The target is a DUF6894 domain-containing protein from Paracoccaceae.

Target sequence: MSARYYFHLVDSDNFIRDDFGALAIDLADAHRAAAEIIEEFKMEQAHRYNQWHDWKLVVTDDTEQFALILPLAD

Starting nanobody, numbered sequentially along its chain: QVQLVESGGGSVQAGGSLRLSCAASGTTSSVKTYGWFRQAPGKEREGVAALNLVKGIAYYADSVKGRFTVSLDNAKNTVYLQMNSLKPEDTALYYCAATTGSSFLAAHPEFMDYWGQGTQVTVSA

Structure prediction before any mutation:
């Protein structure tokens, strides 16, 4: 059964809220989606990547519970 | 260079409908994502809907899902936001935005390249 997950960008001082979210089958699928989102971001924002290297992608479910935290940088 | 001009805002009673238009001009063939955002007084700007032209996906905030529909008329380079079953909570200044990005994160306001000046929507009880 799929659920909606939200993919927020966070650093020590800032929180960029994902107002839209994306459907994923389960937590493993949400992790795969998060990794894809990070790869897309790296490809599109390569020239600005240094500004984002300390940021994290924080994934929450539709109850606002933390599901995953992934760094944007390697 | 992309210019965006919103129109179609106005006052309506709760339960009513409005259609917002966003006329895009300039190098519109480079645009890969359009978005609608809104900001009410004293609140942070929030995403309402976005249309990713490369992925062919429309995104909606939970608060508007099932009531609002985003679409594009390619011939007119005009993005629409059809707003049905309007509530007083929908009262805000609505902005159209566009970006050459096609990633999921490109639909977020921090990554939008071009912005309109906004059109006011007021929903009375």
């Amino acid at each position: 059964m799929s659920a909606r997950y939200y993919f927020h960008l966070v650093d020590s001082d800032n929180f960029i809220r994902d107002d839209f979210g994306a459907l994923a089958i389960d937590l493993a699928d949400a992790h795969r989606a998060a990794a894809e989102i990070i790869e897309e971001f790296k490809m599109e924002q390569a020239h600005r990547y240094n500004q984002w290297h300390d940021w994290k992608l924080v994934v929450t479910d539709d109850t606002e519970q933390f599901a995953l935290i992934l760094p944007l940088a390697d | 260079q992309v210019q965006l001009v919103e129109s179609g805002g106005g006052s309506v009673q709760a339960g009513g409908s409005l259609r917002l238009s966003c006329a895009a001009s300039g190098t519109t063939s480079s645009v890969k994502t359009y978005g609608w955002f809104r900001q009410a007084p004293g609140k942070e700007r929030e995403g309402v809907a976005a249309l990713n032209l490369v992925k062919g996906i429309a995104y909606y905030a939970d608060s508007v899902k099932g009531r609002f529909t985003v679409s594009l008329d390619n011939a007119k380079n005009t993005v629409y936001l059809q707003m049905n079953s309007l509530k007083p909570e929908d009262t805000a200044l609505y902005y159209c935005a566009a970006t050459t990005g096609s990633s999921f994160l490109a639909a977020h306001p921090e990554f939008m390249d071009y912005w309109g000046q906004g059109t006011q929507v007021t929903v009375s009880a």

All structures and effects described here are computational predictions and may not match real binding.

Should we expect F104Y+A106S+A107L to leave binding intact, or change it? It should stay about the same, so the parent sequence stands. In the binder's CDR3 loop, Tyr104 keeps the phenylalanine's packing on target Phe7, Asp18, Gly21 and Ile37. It gains hydrogen bonds to Asp18 and the Gly21 backbone but loses a backbone bond to target Glu40. Ser106 only grazes target Glu44, and Leu107 rests on target Phe20, as the alanines did. New contacts appear elsewhere too, without a net benefit.

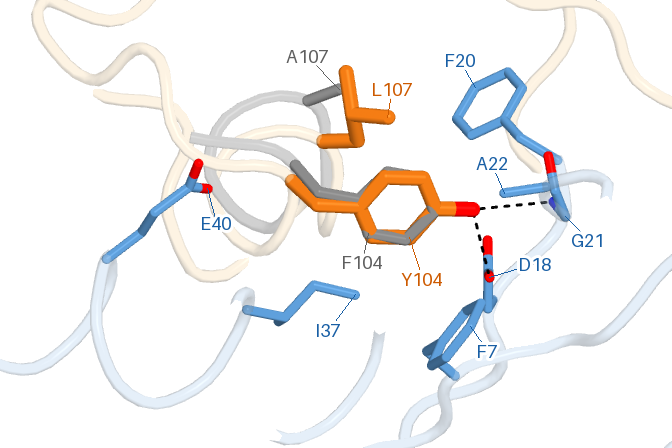
F104Y and A107L near target Phe7, Asp18 and Phe20, with old side chains gray, new ones orange and target residues blue. In every panel, a dashed line is a polar contact in that particular model; the description keeps to bonds found in a majority of the models.

Does the F104L variant gain or lose predicted affinity relative to the parent sequence? It loses predicted affinity and is dropped. Leucine still reaches target Phe7 and Ile37, but gives up the contacts with Asp18, Gly21 and Glu40. Binder Ser103 also loses a hydrogen bond to target Glu44. A broad, flat ring seems to fill this site better than a branched chain.

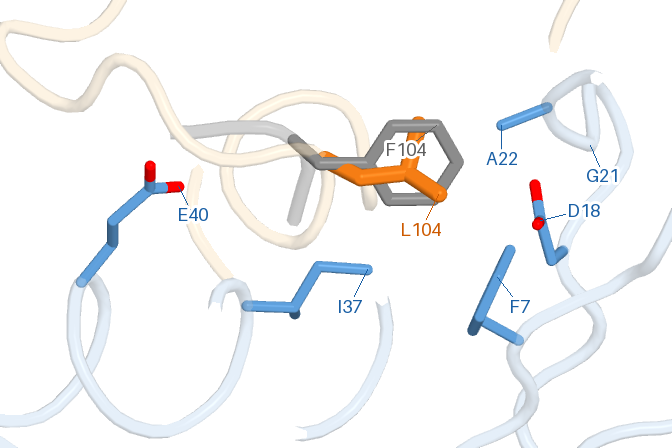
F104L beside target Phe7, Asp18, Gly21 and Ile37.

Is T100S+F104Y+E110R predicted to give the target a stronger partner? Yes, a stronger one in the model, and it becomes the parent sequence. Tyr104 hydrogen-bonds to target Asp18 and the Gly21 backbone, this time keeping the backbone bond to Glu40. Binder position 100 has no steady contact before or after, and Arg110 lies against target Ile16 as the glutamate did. The tyrosine hydroxyl is a plausible contributor, as is a positive charge facing an acidic target, but neither is tested alone.

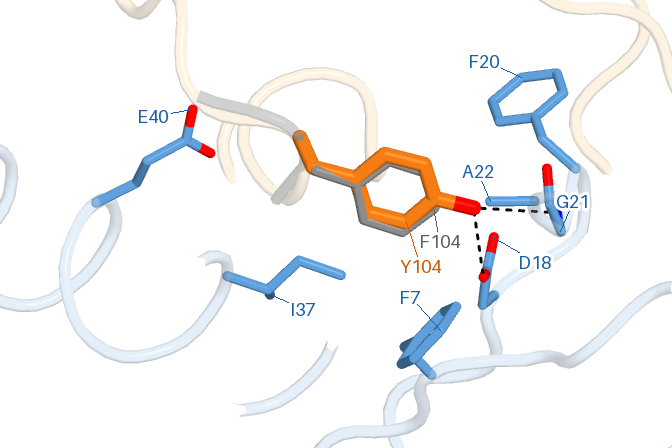
F104Y among target Phe7, Asp18, Gly21, Ile37 and Glu40.

Does Y104L+A106S+R110D reduce the binder's modelled hold on the target? Yes, the modelled hold is greatly reduced, and the parent sequence stays. Leu104 retains only its packing on target Phe7 and Ile37, losing the tyrosine's hydrogen bonds. Ser106 and Asp110 keep their predecessors' contacts, but the salt bridge from binder Asp62 to target Arg4 disappears. Leucine at 104 is already unfavorable alone, and the charge reversal at 110 may add to the cost.

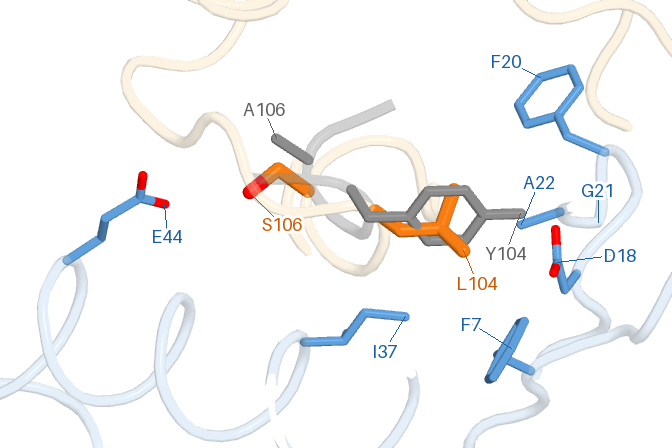
Y104L and A106S near target Phe7, Asp18, Ile37 and Glu44.

Is K55I+S102D+S103D expected to render the binder less effective? Yes, it is predicted to bind far less effectively and is rejected. In the parent sequence, Lys55 of CDR2 forms a salt bridge with target Glu40, while Ser102 and Ser103 hydrogen-bond to target Glu44. The variant has no reliable pose to inspect, but removing a positive charge and placing aspartates beside these glutamates probably turns attraction into repulsion.

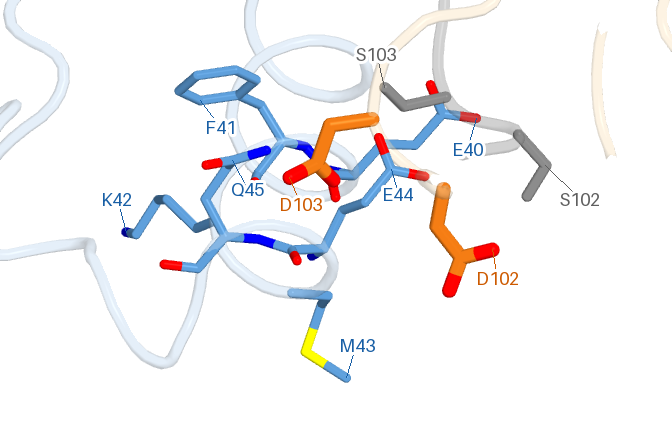
S102D and S103D laid onto the parent's pose near target Glu40 and Glu44.

Does Y104P confer improved recognition of the target in the prediction? No, predicted recognition worsens sharply, and the tyrosine stays. No convincing complex emerges. Proline lacks the aromatic ring that covers target Phe7 and Ile37, the hydroxyl that reaches Asp18, and a backbone NH for hydrogen bonding. It may also distort the loop.

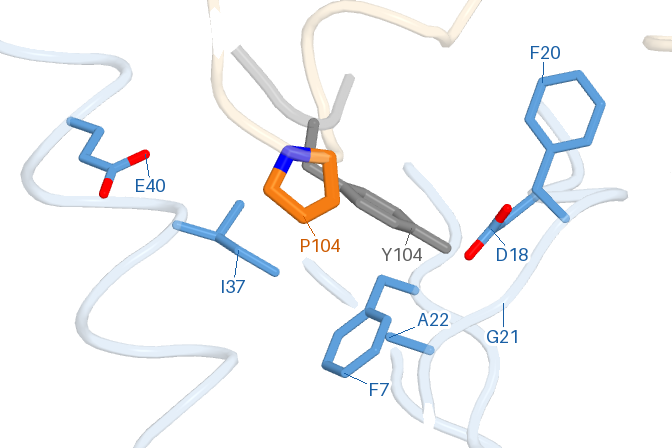
Y104P beside target Phe7, Asp18, Ile37 and Glu40.

Should we expect V31I+L105P+A107L to preserve binding or alter it? The predicted change is much for the worse, so the variant is discarded. Its placement on the target is uncertain. Binder Leu105 normally nestles against target Leu9, Ile37 and Phe41, whereas Val31 in CDR1 has no steady contact and Ala107 touches target Phe20. Proline could spoil both that hydrophobic fit and the loop's shape, though its share cannot be separated.

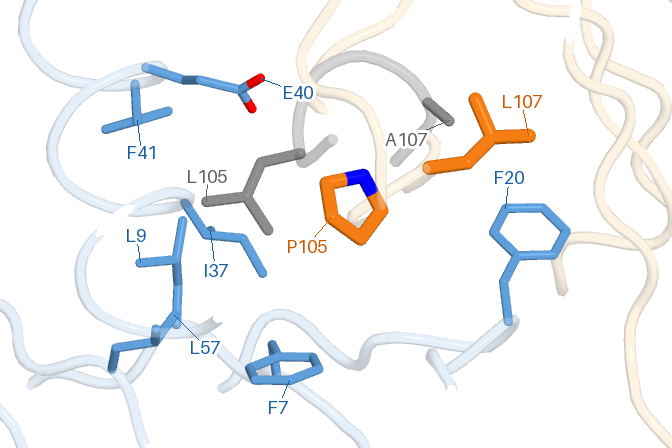
L105P and A107L laid onto the parent's pose near target Leu9, Phe20, Ile37 and Phe41.

Does the Y104H+L105V+H108W variant gain or lose computed affinity? It loses a great deal of computed affinity and is set aside. His104 still hydrogen-bonds to target Asp18, but loses the packing on Phe7 and the bonds to Gly21 and Glu40. The shorter Val105 reaches only target Phe41. Trp108 trades histidine's contact with target Arg17 for new ones with Phe7, Leu9 and Asp18, which apparently cannot make up for the rest.

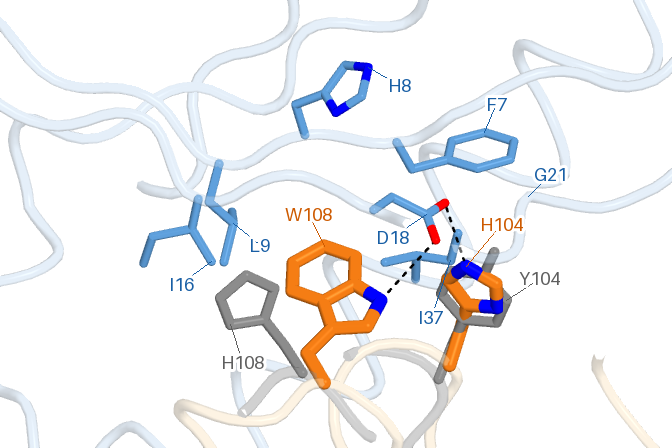
Y104H and H108W near target Phe7, Leu9, Ile16 and Asp18.

Would G101R+R110K+F111I give the target a stronger predicted partner? No, a much weaker one in the model, and the parent sequence is kept. Binder Phe111 spans target Leu9, Ile16, Phe41 and Trp52, but isoleucine touches only Trp52. Arg101 packs against target Glu44, which glycine only brushed, yet sits near the like charge of target Arg48. Lys110 keeps Ile16 and adds Trp52, while Tyr104 loses its backbone bond to target Glu40. Lost hydrophobic coverage and charge repulsion may both contribute.

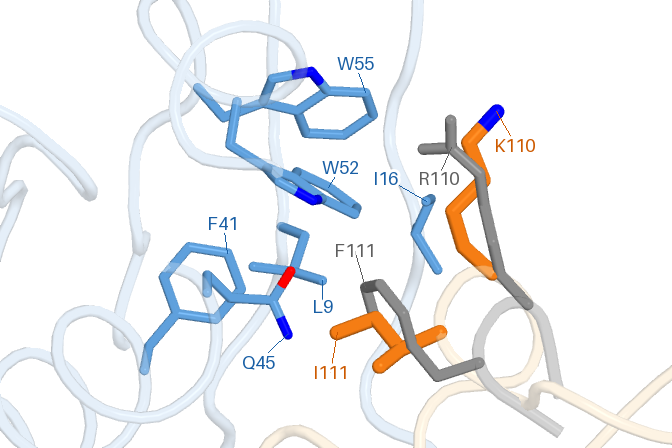
F111I and R110K near target Leu9, Ile16, Phe41 and Trp52.

Does K55R+S103R+L105V weaken the predicted hold on the target? Yes, the predicted hold falls steeply, and nothing is carried forward. The model finds no dependable pose. Arg55 preserves the charge facing target Glu40, but Arg103 puts a long side chain where a small serine fits against Glu40 and bonds to Glu44. Valine also shortens the hydrophobic side chain at binder position 105. Opposite charge alone evidently does not ensure a fit.

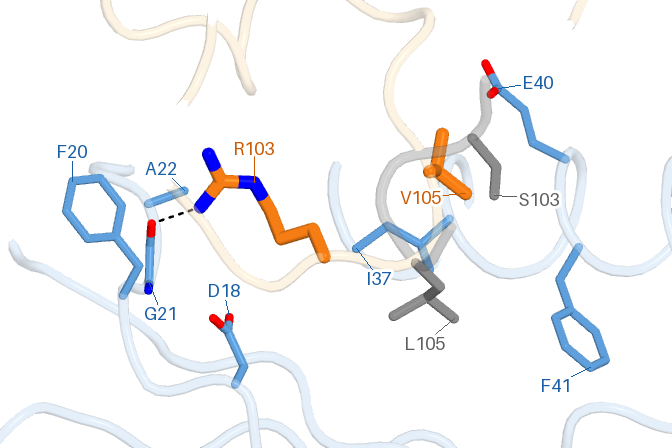
L105V and S103R near target Ile37, Glu40 and Phe41.

Does H108L make the binder less effective in the model? No, it is predicted to bind more effectively and becomes the parent sequence. Binder His108 packs against target Ile16 and Arg17 and hydrogen-bonds to the Arg17 backbone. Leucine gives up Arg17, keeps Ile16 and adds packing on Asp18. Since this substitution comes alone, the gain is its own, and it suggests that a snug nonpolar fit here outweighs that hydrogen bond.

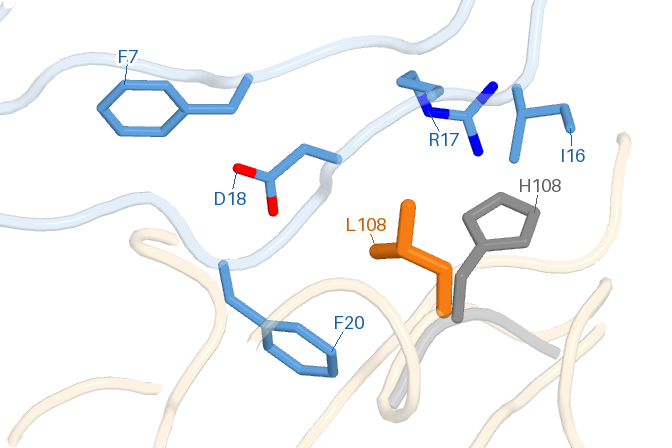
H108L beside target Ile16, Arg17 and Asp18.

Is V31I+G56D+A107L expected to improve recognition of the target? No, predicted recognition is far poorer, and the variant is dropped. It has no trustworthy pose. Of the replaced binder residues, only Ala107 steadily touches the target, at Phe20. Leucine might crowd that spot, although the first trial tolerated it, and aspartate at 56 might strain CDR2 or offset the charge of its neighbor Lys55.

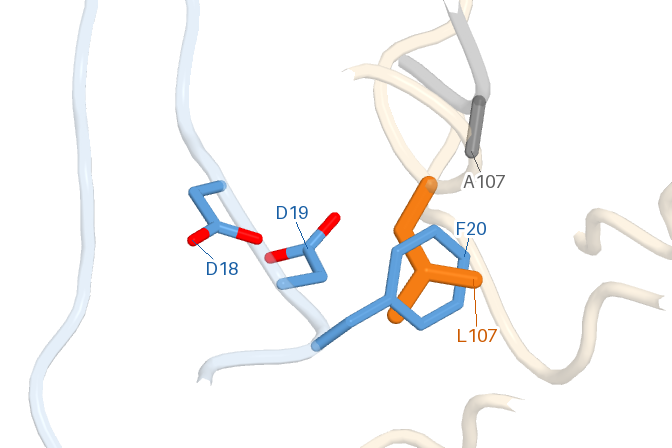
A107L laid onto the parent's pose near target Asp18, Asp19 and Phe20.

Should S29F+A107L+D113E leave predicted binding intact, or change it? Predicted binding becomes much worse, so the parent sequence remains. The complex is again poorly defined. Binder Ser29 and Asp113 have no steady target contacts to lose, which casts suspicion on the larger side chain facing target Phe20, though indirect effects on the loops remain possible.

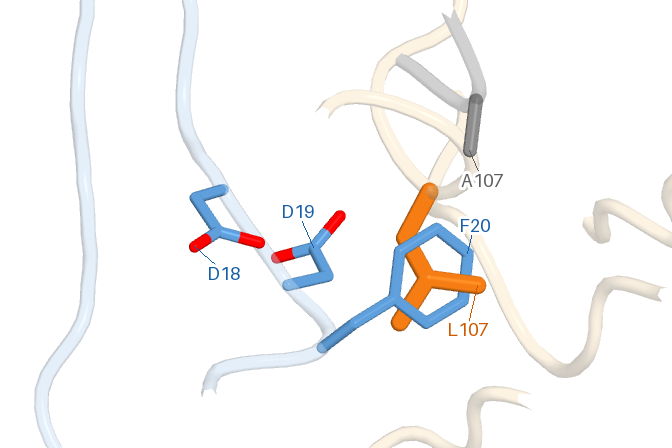
A107L superimposed on the parent's pose beside target Asp18, Asp19 and Phe20.

Does G101V+L105F+A107G gain or lose affinity in the prediction? Predicted affinity drops heavily, and the variant is rejected. With no settled pose, the reasons are tentative. Phenylalanine may be too bulky for leucine's place against target Leu9, Ile37 and Phe41. Gly107 removes the methyl group that meets target Phe20, and Val101 restricts a flexible point in CDR3 near target Glu44.

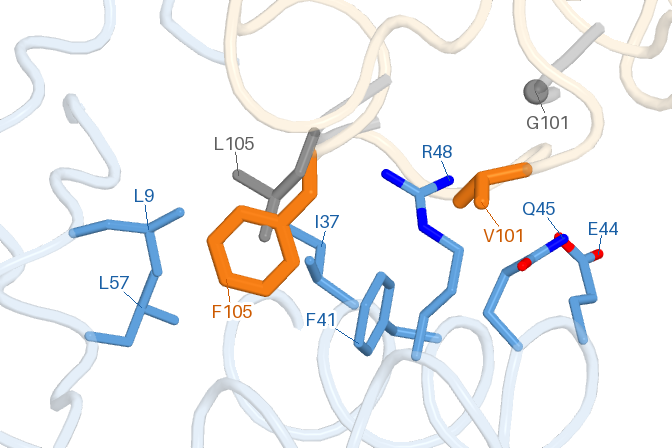
L105F and G101V laid onto the parent's pose near target Leu9, Ile37, Phe41 and Glu44.

Is T33I+A107L+D113E expected to make a stronger partner for the target? No, a far weaker one is predicted, and it is not kept. No pose is well supported. Binder Thr33 and Asp113 lack steady target contacts, while Ala107 meets target Phe20. Leu107 has now accompanied repeated large losses since the first trial. It may suit the newer parent sequences poorly, but it never appears alone.

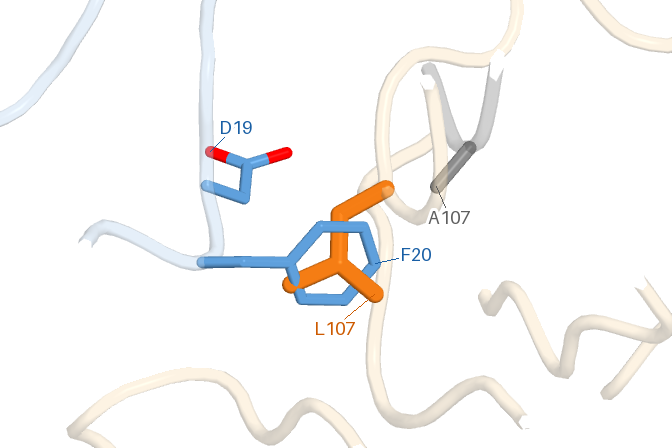
A107L overlaid on the parent's pose next to target Asp19 and Phe20.

Does I57E+A58T+P109A loosen the modelled hold on the target? No, the modelled hold becomes firmer, and this is the new parent sequence. None of these binder positions, 57 and 58 in CDR2 or 109 in CDR3, steadily touches the target before or after, and Leu108 even loses its packing on target Ile16. The contacts do not explain the gain, though removing the proline might let CDR3 settle differently.

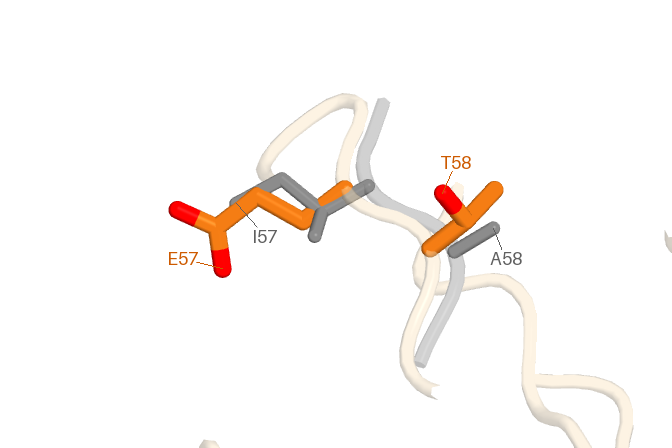
I57E and A58T, with no target residue close enough to be drawn.

Is Y59V+G101Q+L108D predicted to render the binder less effective? Yes, far less effective in the prediction, so it is discarded. The model cannot place it with confidence. Binder Tyr59 and Leu108 both pack against target Phe20, and Leu108 also meets Asp18. Valine removes an aromatic ring, while aspartate brings negative charge toward an acidic loop, both plausible costs. The effect of Gln101 near target Glu44 is unclear.

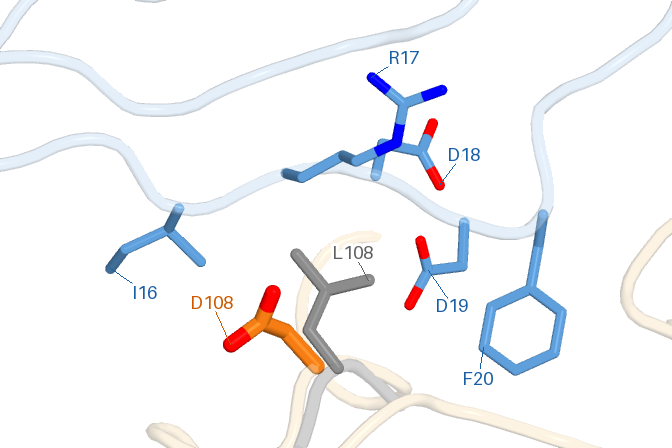
L108D beside target Asp18, Asp19 and Phe20.

Does Y104L+A107I+F111Y confer better predicted recognition? No, predicted recognition deteriorates greatly, and the parent sequence stands. No reliable pose remains. Leu104 again removes the ring and hydroxyl that engage target Phe7, Asp18 and Gly21. Ile107 adds bulk against target Phe20, and Tyr111 brings a hydroxyl to the hydrophobic patch around target Phe41 and Trp52, either of which could compound the loss.

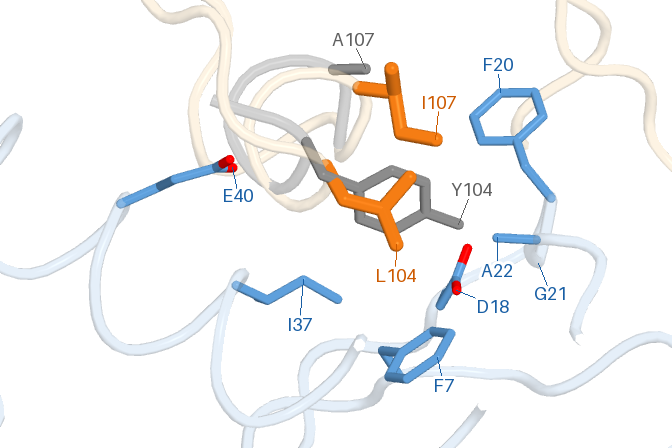
Y104L and A107I near target Phe7, Asp18, Phe20 and Ile37.

The best design overall carries I57E+A58T+T100S+F104Y+H108L+P109A+E110R. It is predicted to bind far better than the starting nanobody, with a confidently modelled interface.

Final sequence: QVQLVESGGGSVQAGGSLRLSCAASGTTSSVKTYGWFRQAPGKEREGVAALNLVKGETYYADSVKGRFTVSLDNAKNTVYLQMNSLKPEDTALYYCAATSGSSYLAALARFMDYWGQGTQVTVSA

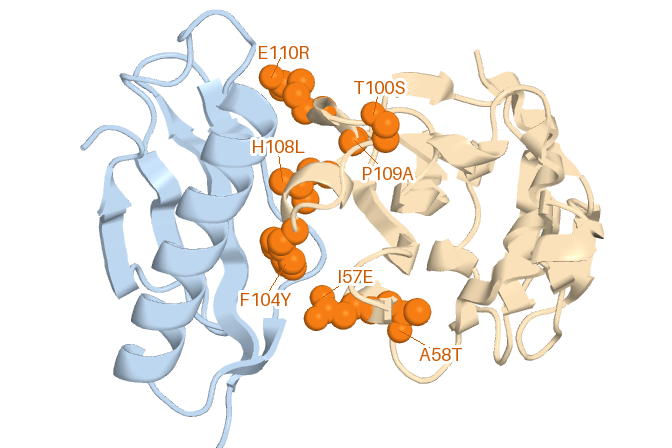
The final complex, with the target pale blue, the binder pale orange and side chains that differ from the start as orange spheres.

For this target, the predictions favor an interface carried mainly by CDR3. Binder position 104 suits a six-membered aromatic ring against target Phe7 and Ile37, with tyrosine adding hydrogen bonds to Asp18 and Gly21. Binder Leu105 and Phe111 cover the hydrophobic surface of target Leu9, Ile37, Phe41 and Trp52, and leucine is preferred to histidine at 108. Binder Tyr59 and the small Ala107 meet target Phe20, and Arg110 lies on target Ile16. Along the target's acidic helix, the favored designs keep serines at 102 and 103 for Glu44 and lysine at 55 for Glu40.

The clearest substitutions to avoid are leucine and proline at 104. With less certainty, because they come only in combinations, the predictions also disfavor resizing Leu105, replacing Phe111, enlarging Gly101 or Ala107, and placing aspartates beside the target's acidic residues.